The target is the FAD assembly factor SdhE from Neorickettsia, or a domain of it. Its binding site spans helices and neighbouring loops, where acidic side chains lie among hydrophobic ones, and the binder is an antibody Fv. All structures and effects described here come from computational prediction, and real binding may differ.

Target sequence: MNIDLRKKRILYRSTHRGCKEIDILLGSFITKNLSKLTEQEVEQVECILELSDSFIFDCYQGKVEPPEEFPILKRMVQEENR

Starting Fv: VH: QVQLQESGPGLVKPSETLSLTCTVSGFTGTIYVDHWVRQAPGKGLEWLGVITGEGNSNYNTPFTSRLTISVDTSKNQFSLKLSSVTAADTAVYYCARVNSGMLYHWGQGTLVTVSS VL: EIVLTQSPDFQSVTPKEKVTITCRASQSVSKVLHWYQQKPDQSPKLLIKHASILVSGIPSRFSGSGSGTDFTLTINSLEAEDAATYYCQQYARSPRTFGQGTKLEIK

A model of the two together, with the target as the first chain:
Amino acid sequence: MNIDLRKKRILYRSTHRGCKEIDILLGSFITKNLSKLTEQEVEQVECILELSDSFIFDCYQGKVEPPEEFPILKRMVQEENR
Amino acid sequence: QVQLQESGPGLVKPSETLSLTCTVSGFTGTIYVDHWVRQAPGKGLEWLGVITGEGNSNYNTPFTSRLTISVDTSKNQFSLKLSSVTAADTAVYYCARVNSGMLYHWGQGTLVTVSS
Amino acid sequence: EIVLTQSPDFQSVTPKEKVTITCRASQSVSKVLHWYQQKPDQSPKLLIKHASILVSGIPSRFSGSGSGTDFTLTINSLEAEDAATYYCQQYARSPRTFGQGTKLEIK
């Protein structure tokens, strides 16, 4: 699939999960960084979007450390906590 | 079919360095992390550490001074070195790769005995 | 470091019975806990991820529950092939840690 199409898909999915807090947190990061995402980072985001809302939210709350498999999730959490 | 195979000496003398290599075949993903886990005879599983494809590692606290995990992507290999071994380091050593779906691919394990 | 304490250490069980294994964490791990099965001379096998999600290909008689510090693995109708050692693992915080194991044997 074309990377531009994948970027459009992840932008839509990150802002339309149906959980207000996660839509804001993931959606703001993806909206802000979309043009700069590498293909590897797009693949990571696609995998992250399959994780549960509670898992993602626990990462943002500091209850769970972002897994090493997803460096971009660590970056998402770090940028939010600035 | 993804396969992981541990290799290295099965016998290591006390105070020397235990060295193992894991060779990965059949893996096609680009997102993964690699682990070492060990199991002393008759005992439970002990996580040793993890390394990313980029070479970033994280080690279990008791091993931070003795453990080095490294990667050689050109050979599809990652390795473990544990220095200053004692009889307490006798164990079956497992390598594992975790893909982007959190699916674990384990090696079969190799027994390393630390003995004079 | 988060210590995981399993109970019981050992249990002799009869086929068709319900088996419950517990895992208690020294501090909250949210739902970030895996369950593994290990048969003699074999590598560990992931059964349950994130406390309650059954891994594809694992029989439906296995289930997991819990959050925070208290977790349970349940085998609703034990089969002879379920004789193994079971481990919980947390990955909420580094270092990742395992419980000490629960060995199930068939009577």

Residues are numbered sequentially along each chain. In the starting complex, heavy Thr30 and Ile31 meet the target helix bearing Glu43 and Gln44, while heavy Val33 and light Arg96 contact the target loop at Glu68 and Glu69. Light Ser30 hydrogen-bonds to target Asp58, and light Val32 rests against target Phe55 and Val64. Each design is compared with the parent sequence, meaning the best-ranked sequence at that point.

Heavy V33E, in CDR-H1, is predicted to be severely damaging. The valine lies against target Glu68 and Glu69, so a glutamate here would probably be repelled, although the mutant cannot be placed reliably on the target.

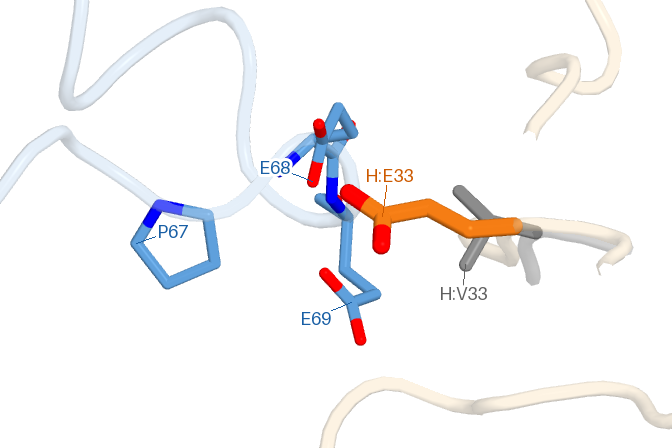
Heavy V33E overlaid on the parent pose near target Glu68 and Glu69, with the old side chain gray, the new one orange and target residues blue. Here and below, any dashes link polar atoms that lie close in one sampled model; a bond that most other predictions lack is treated as absent in the text.

Heavy V33H also ranks worse, though by less, and its binding geometry is uncertain. Histidine carries no negative charge, which suggests that size or polarity also matters beside target Glu68 and Glu69.

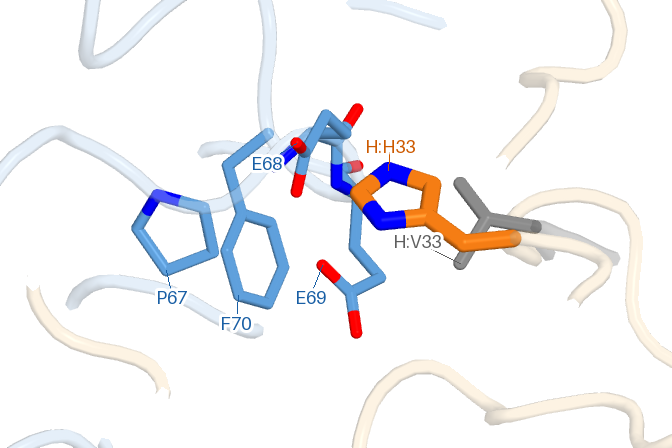
Heavy V33H overlaid on the parent pose, with target Pro67 to Phe70.

With heavy I31K, predicted affinity falls. The isoleucine packs against target Glu43 and Gln44, and although lysine could in principle pair with the glutamate, no dependable complex emerges. A flexible, charged side chain may be a poor substitute for that nonpolar packing.

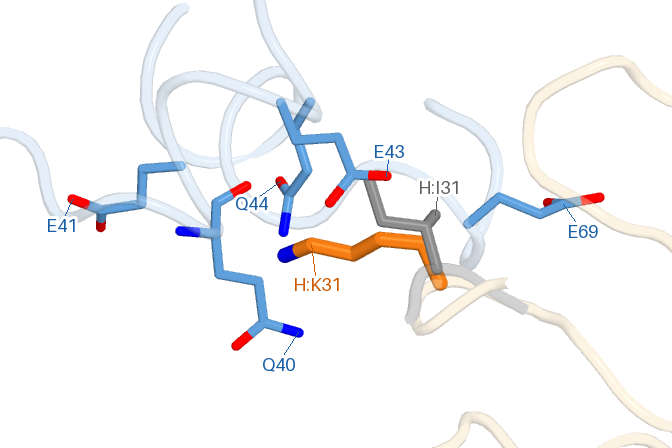
Heavy I31K overlaid on the parent pose near target Gln40, Glu43 and Gln44.

Heavy V33I is predicted to be strongly deleterious. Isoleucine is only one methylene larger than valine, yet the Fv no longer has a well-defined placement. The fit against target Glu68 and Glu69 may be tight, though size alone does not explain why histidine fares less badly.

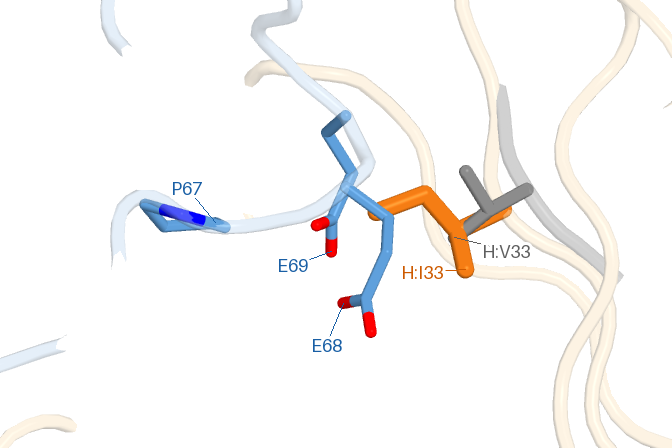
Heavy V33I overlaid on the parent pose beside target Pro67, Glu68 and Glu69.

Light Y91R, in CDR-L3, is predicted to be beneficial. The tyrosine has no consistent contact with the target, whereas arginine forms salt bridges with target Glu68 and Glu69. Light Arg96 loses its own bridge to Glu69, but the added positive charge at this acidic loop appears to outweigh that loss. This design becomes the parent sequence.

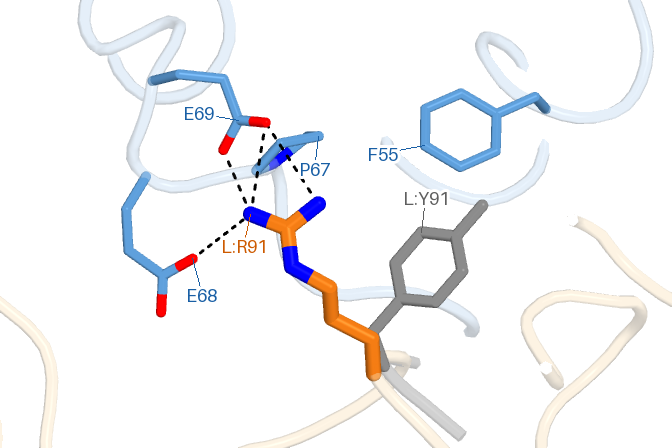
Light Y91R with target Phe55, Pro67, Glu68 and Glu69.

Heavy N58R, in CDR-H2, is predicted to be neutral. An asparagine with no persistent target contact gives way to an arginine that pairs with target Glu65. The salt bridge may only repay the cost of desolvating and ordering the side chains, and the mutation is not retained.

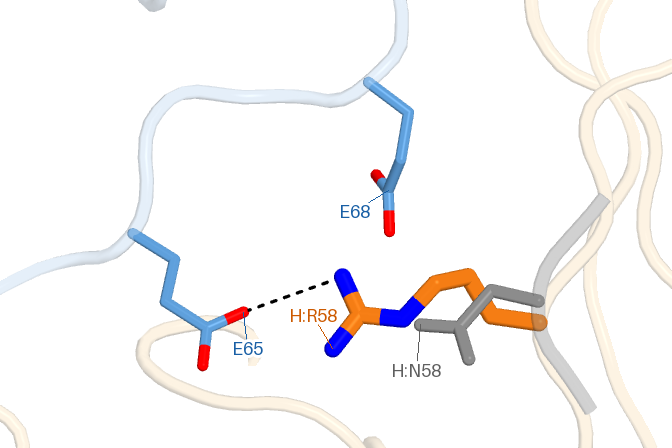
Heavy N58R with target Glu65 and Glu68.

A design combining heavy V33K with light S30V and V32Y ranks far worse. Its contacts cannot be assigned with confidence, but light Val30 lacks the hydroxyl for bonding to target Asp58, and light Tyr32 adds bulk where valine met target Phe55 and Val64. Heavy Lys33 complements the charge of target Glu68 and Glu69 but may not fit. The loss cannot be attributed to any single mutation.

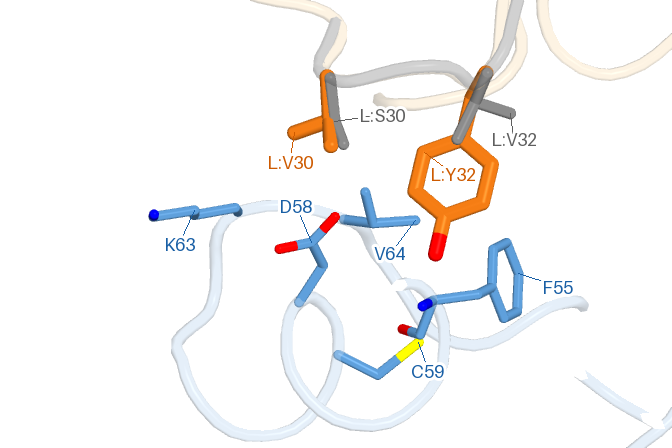
Light V32Y and S30V overlaid on the parent pose near target Phe55, Asp58 and Val64.

When heavy G53A is combined with light S30Y and the reversion R91Y, predicted affinity rises sharply. Light Tyr30 keeps the hydrogen bond to target Asp58 and adds packing against Ser54, Phe55, Asp58 and Val64. Light Tyr91 exchanges the arginine's salt bridges for contact with target Pro67, Glu69 and Phe70, while heavy residue 53 has no stable contact before or after. The Fv also shifts, so that heavy Thr30 and Ile31 leave target Glu43 and Gln44 and bond through their backbones to target Gln40. Broader aromatic packing and the new orientation plausibly both contribute, and all three mutations pass into the parent sequence.

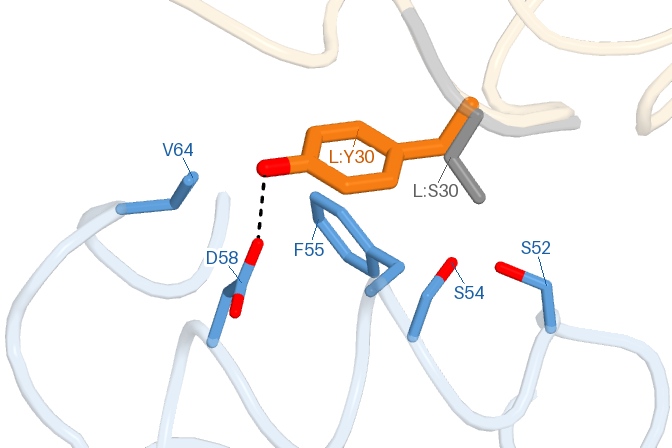
Light S30Y, with the earlier binder overlaid on the new pose, near target Ser54, Phe55, Asp58 and Val64.

Light K31N, in CDR-L1, is predicted to be advantageous. Lysine only grazes target Ser52, whereas asparagine hydrogen-bonds to the backbone of target Glu50 and Ser52 and lies against Leu51 and Ser52. A short amide seems better suited to this exposed main chain than a long cation. Heavy Thr30 also gains a hydrogen bond to target Gln40, and the mutation is carried forward.

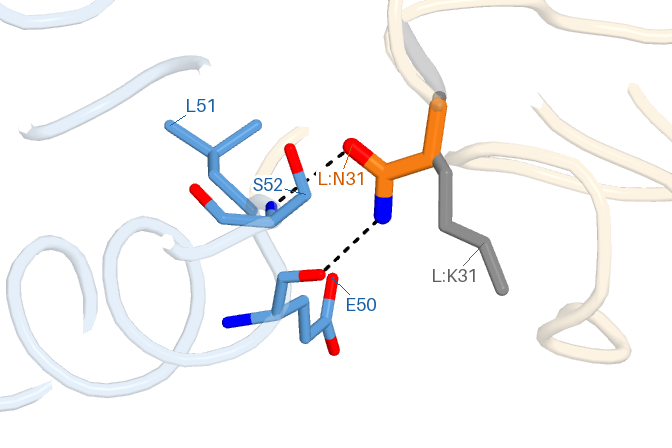
Light K31N with target Glu50, Leu51 and Ser52.

Together, heavy T30D, heavy M102L and light Y30D are predicted to be tolerated, without gain. Heavy Asp30 preserves the bonds to target Gln40, and heavy Leu102 covers target Cys47, Glu69 and Phe70 as methionine does. Light Asp30 still touches target Phe55 and gains a hydrogen bond to Ser54, but gives up the tyrosine's other contacts and brings a like charge near Asp58. These effects may offset one another, and the parent sequence is unchanged.

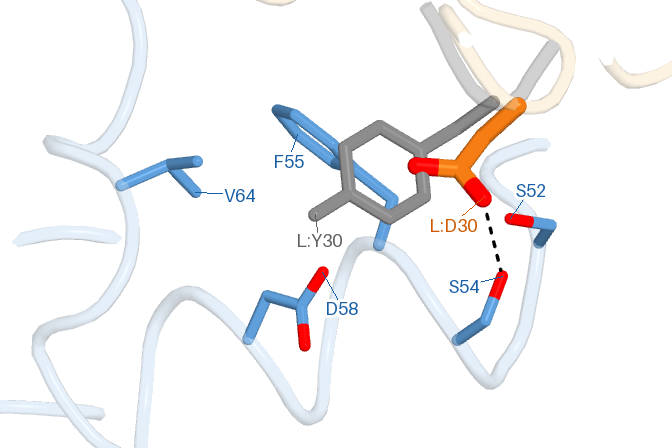
Light Y30D with target Ser54, Phe55 and Asp58.

With the framework mutation light K49G, predicted affinity falls steeply. The lysine lies along target Glu50 and forms a salt bridge with it, and glycine does neither. In CDR-H3, heavy Ser100, Gly101 and Met102 also lose contacts with target Gln40, Glu43 and Cys47, respectively, suggesting that the lysine helps to seat this loop.

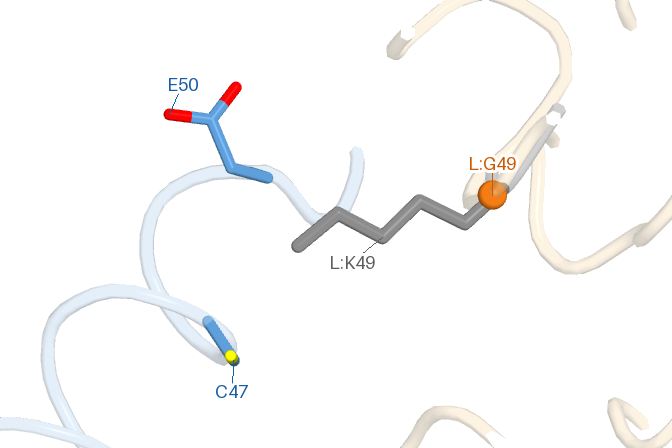
Light K49G with target Cys47 and Glu50.

The combination of heavy G29E, heavy A53L and light A92V ranks about level with the parent sequence. Marginal contacts become firmer packing, for heavy Glu29 on target Gln40 and light Val92 on target Phe55, and heavy Ser100 gains a bond to the Gln40 backbone. However, heavy Glu29 approaches the similarly charged target Glu43, which may cancel these gains, and heavy Leu53 remains unengaged. None of the mutations is kept.

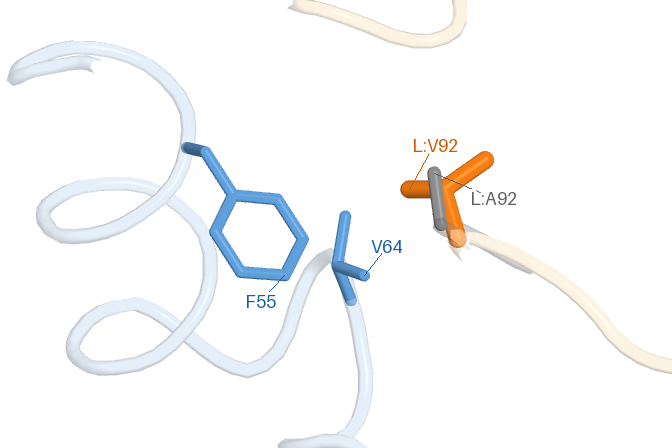
Light A92V with target Phe55 and Val64.

Heavy S100T is predicted to be neutral. Threonine retains the serine's hydrogen bond to target Glu43, adds one to the backbone of target Gln40, and extends its packing from Gln40 to Glu43 and Gln44. Heavy Ile31 meanwhile loses contact with target Glu41 and Pro71, so packing appears merely to be redistributed. Serine stays.

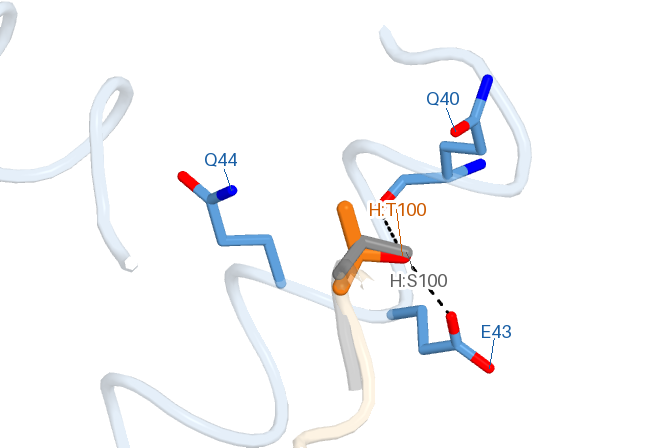
Heavy S100T with target Gln40, Glu43 and Gln44.

Heavy V33R together with light Y30M and R96H is predicted to be highly damaging. No reliable complex is obtained, so the cause is uncertain. Light Met30 lacks the ring and hydroxyl with which tyrosine engages target Phe55 and Asp58, light His96 is unlikely to sustain the salt bridges to target Glu68 and Glu69, and heavy Arg33 may crowd the same glutamates.

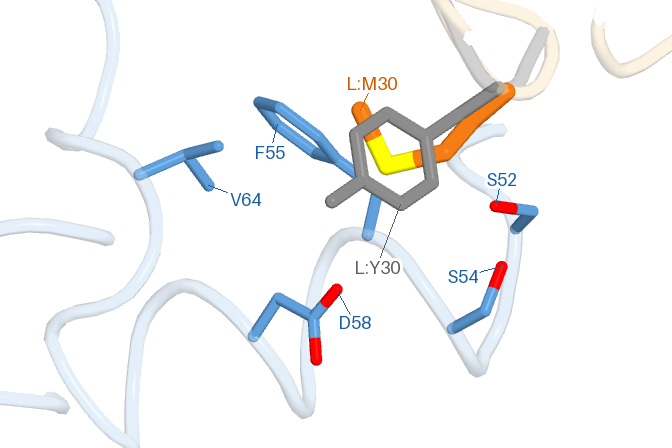
Light Y30M overlaid on the parent pose near target Phe55, Asp58 and Val64.

Heavy T30S leaves predicted affinity essentially unchanged. The side-chain hydrogen bond to target Gln40 disappears while the backbone bond persists, implying that the former contributes little. The parent sequence keeps threonine.

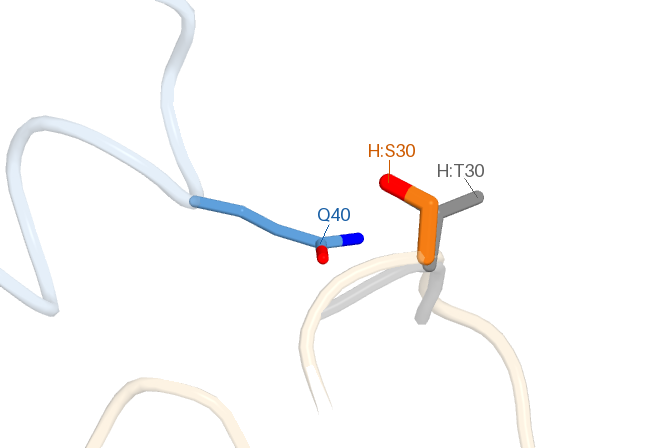
Heavy T30S with target Gln40.

The best design overall carries heavy G53A, light S30Y and light K31N, with light residue 91 restored to tyrosine. It ranks far better than the starting Fv, and its interface is predicted with confidence.

Final Fv: VH: QVQLQESGPGLVKPSETLSLTCTVSGFTGTIYVDHWVRQAPGKGLEWLGVITAEGNSNYNTPFTSRLTISVDTSKNQFSLKLSSVTAADTAVYYCARVNSGMLYHWGQGTLVTVSS VL: EIVLTQSPDFQSVTPKEKVTITCRASQSVYNVLHWYQQKPDQSPKLLIKHASILVSGIPSRFSGSGSGTDFTLTINSLEAEDAATYYCQQYARSPRTFGQGTKLEIK

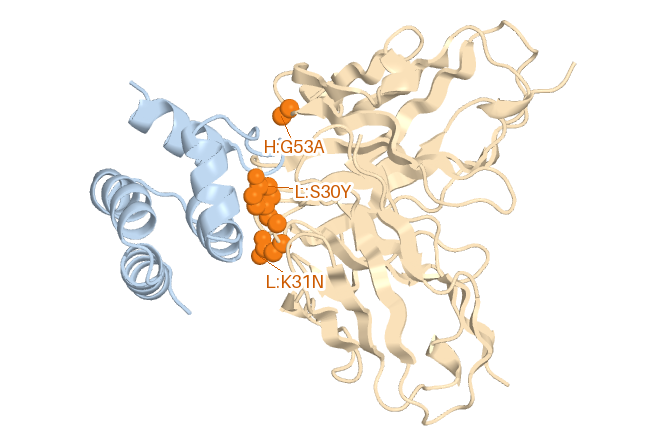
The final complex, with the target pale blue, the binder pale orange and side chains that differ from the start as orange spheres.

The predictions favour a binder that meets this acidic surface with selectively placed positive charges and close packing. Light Lys49 pairs with target Glu50 and appears to support CDR-H3, where heavy Ser100 and Gly101 bond to target Glu43 and a hydrophobic heavy residue 102 covers target Cys47 and Phe70. Target Glu68 and Glu69 are engaged by light Arg96 and the compact heavy Val33. In CDR-L1, asparagine is favoured over lysine at position 31, where it bonds to the target backbone. Tyrosine at light position 30 covers the patch around target Phe55, although its individual contribution is unresolved and aspartate is tolerated in one combination. Small hydroxyl-bearing residues serve about equally well at heavy positions 30 and 100.

The predictions disfavour removing the light Lys49 side chain, placing lysine at heavy position 31, and replacing heavy Val33 with a larger residue, even isoleucine. Added positive charge is not a general remedy, since a new salt bridge raises predicted affinity at light position 91 in the earlier orientation but makes no appreciable difference at heavy position 58.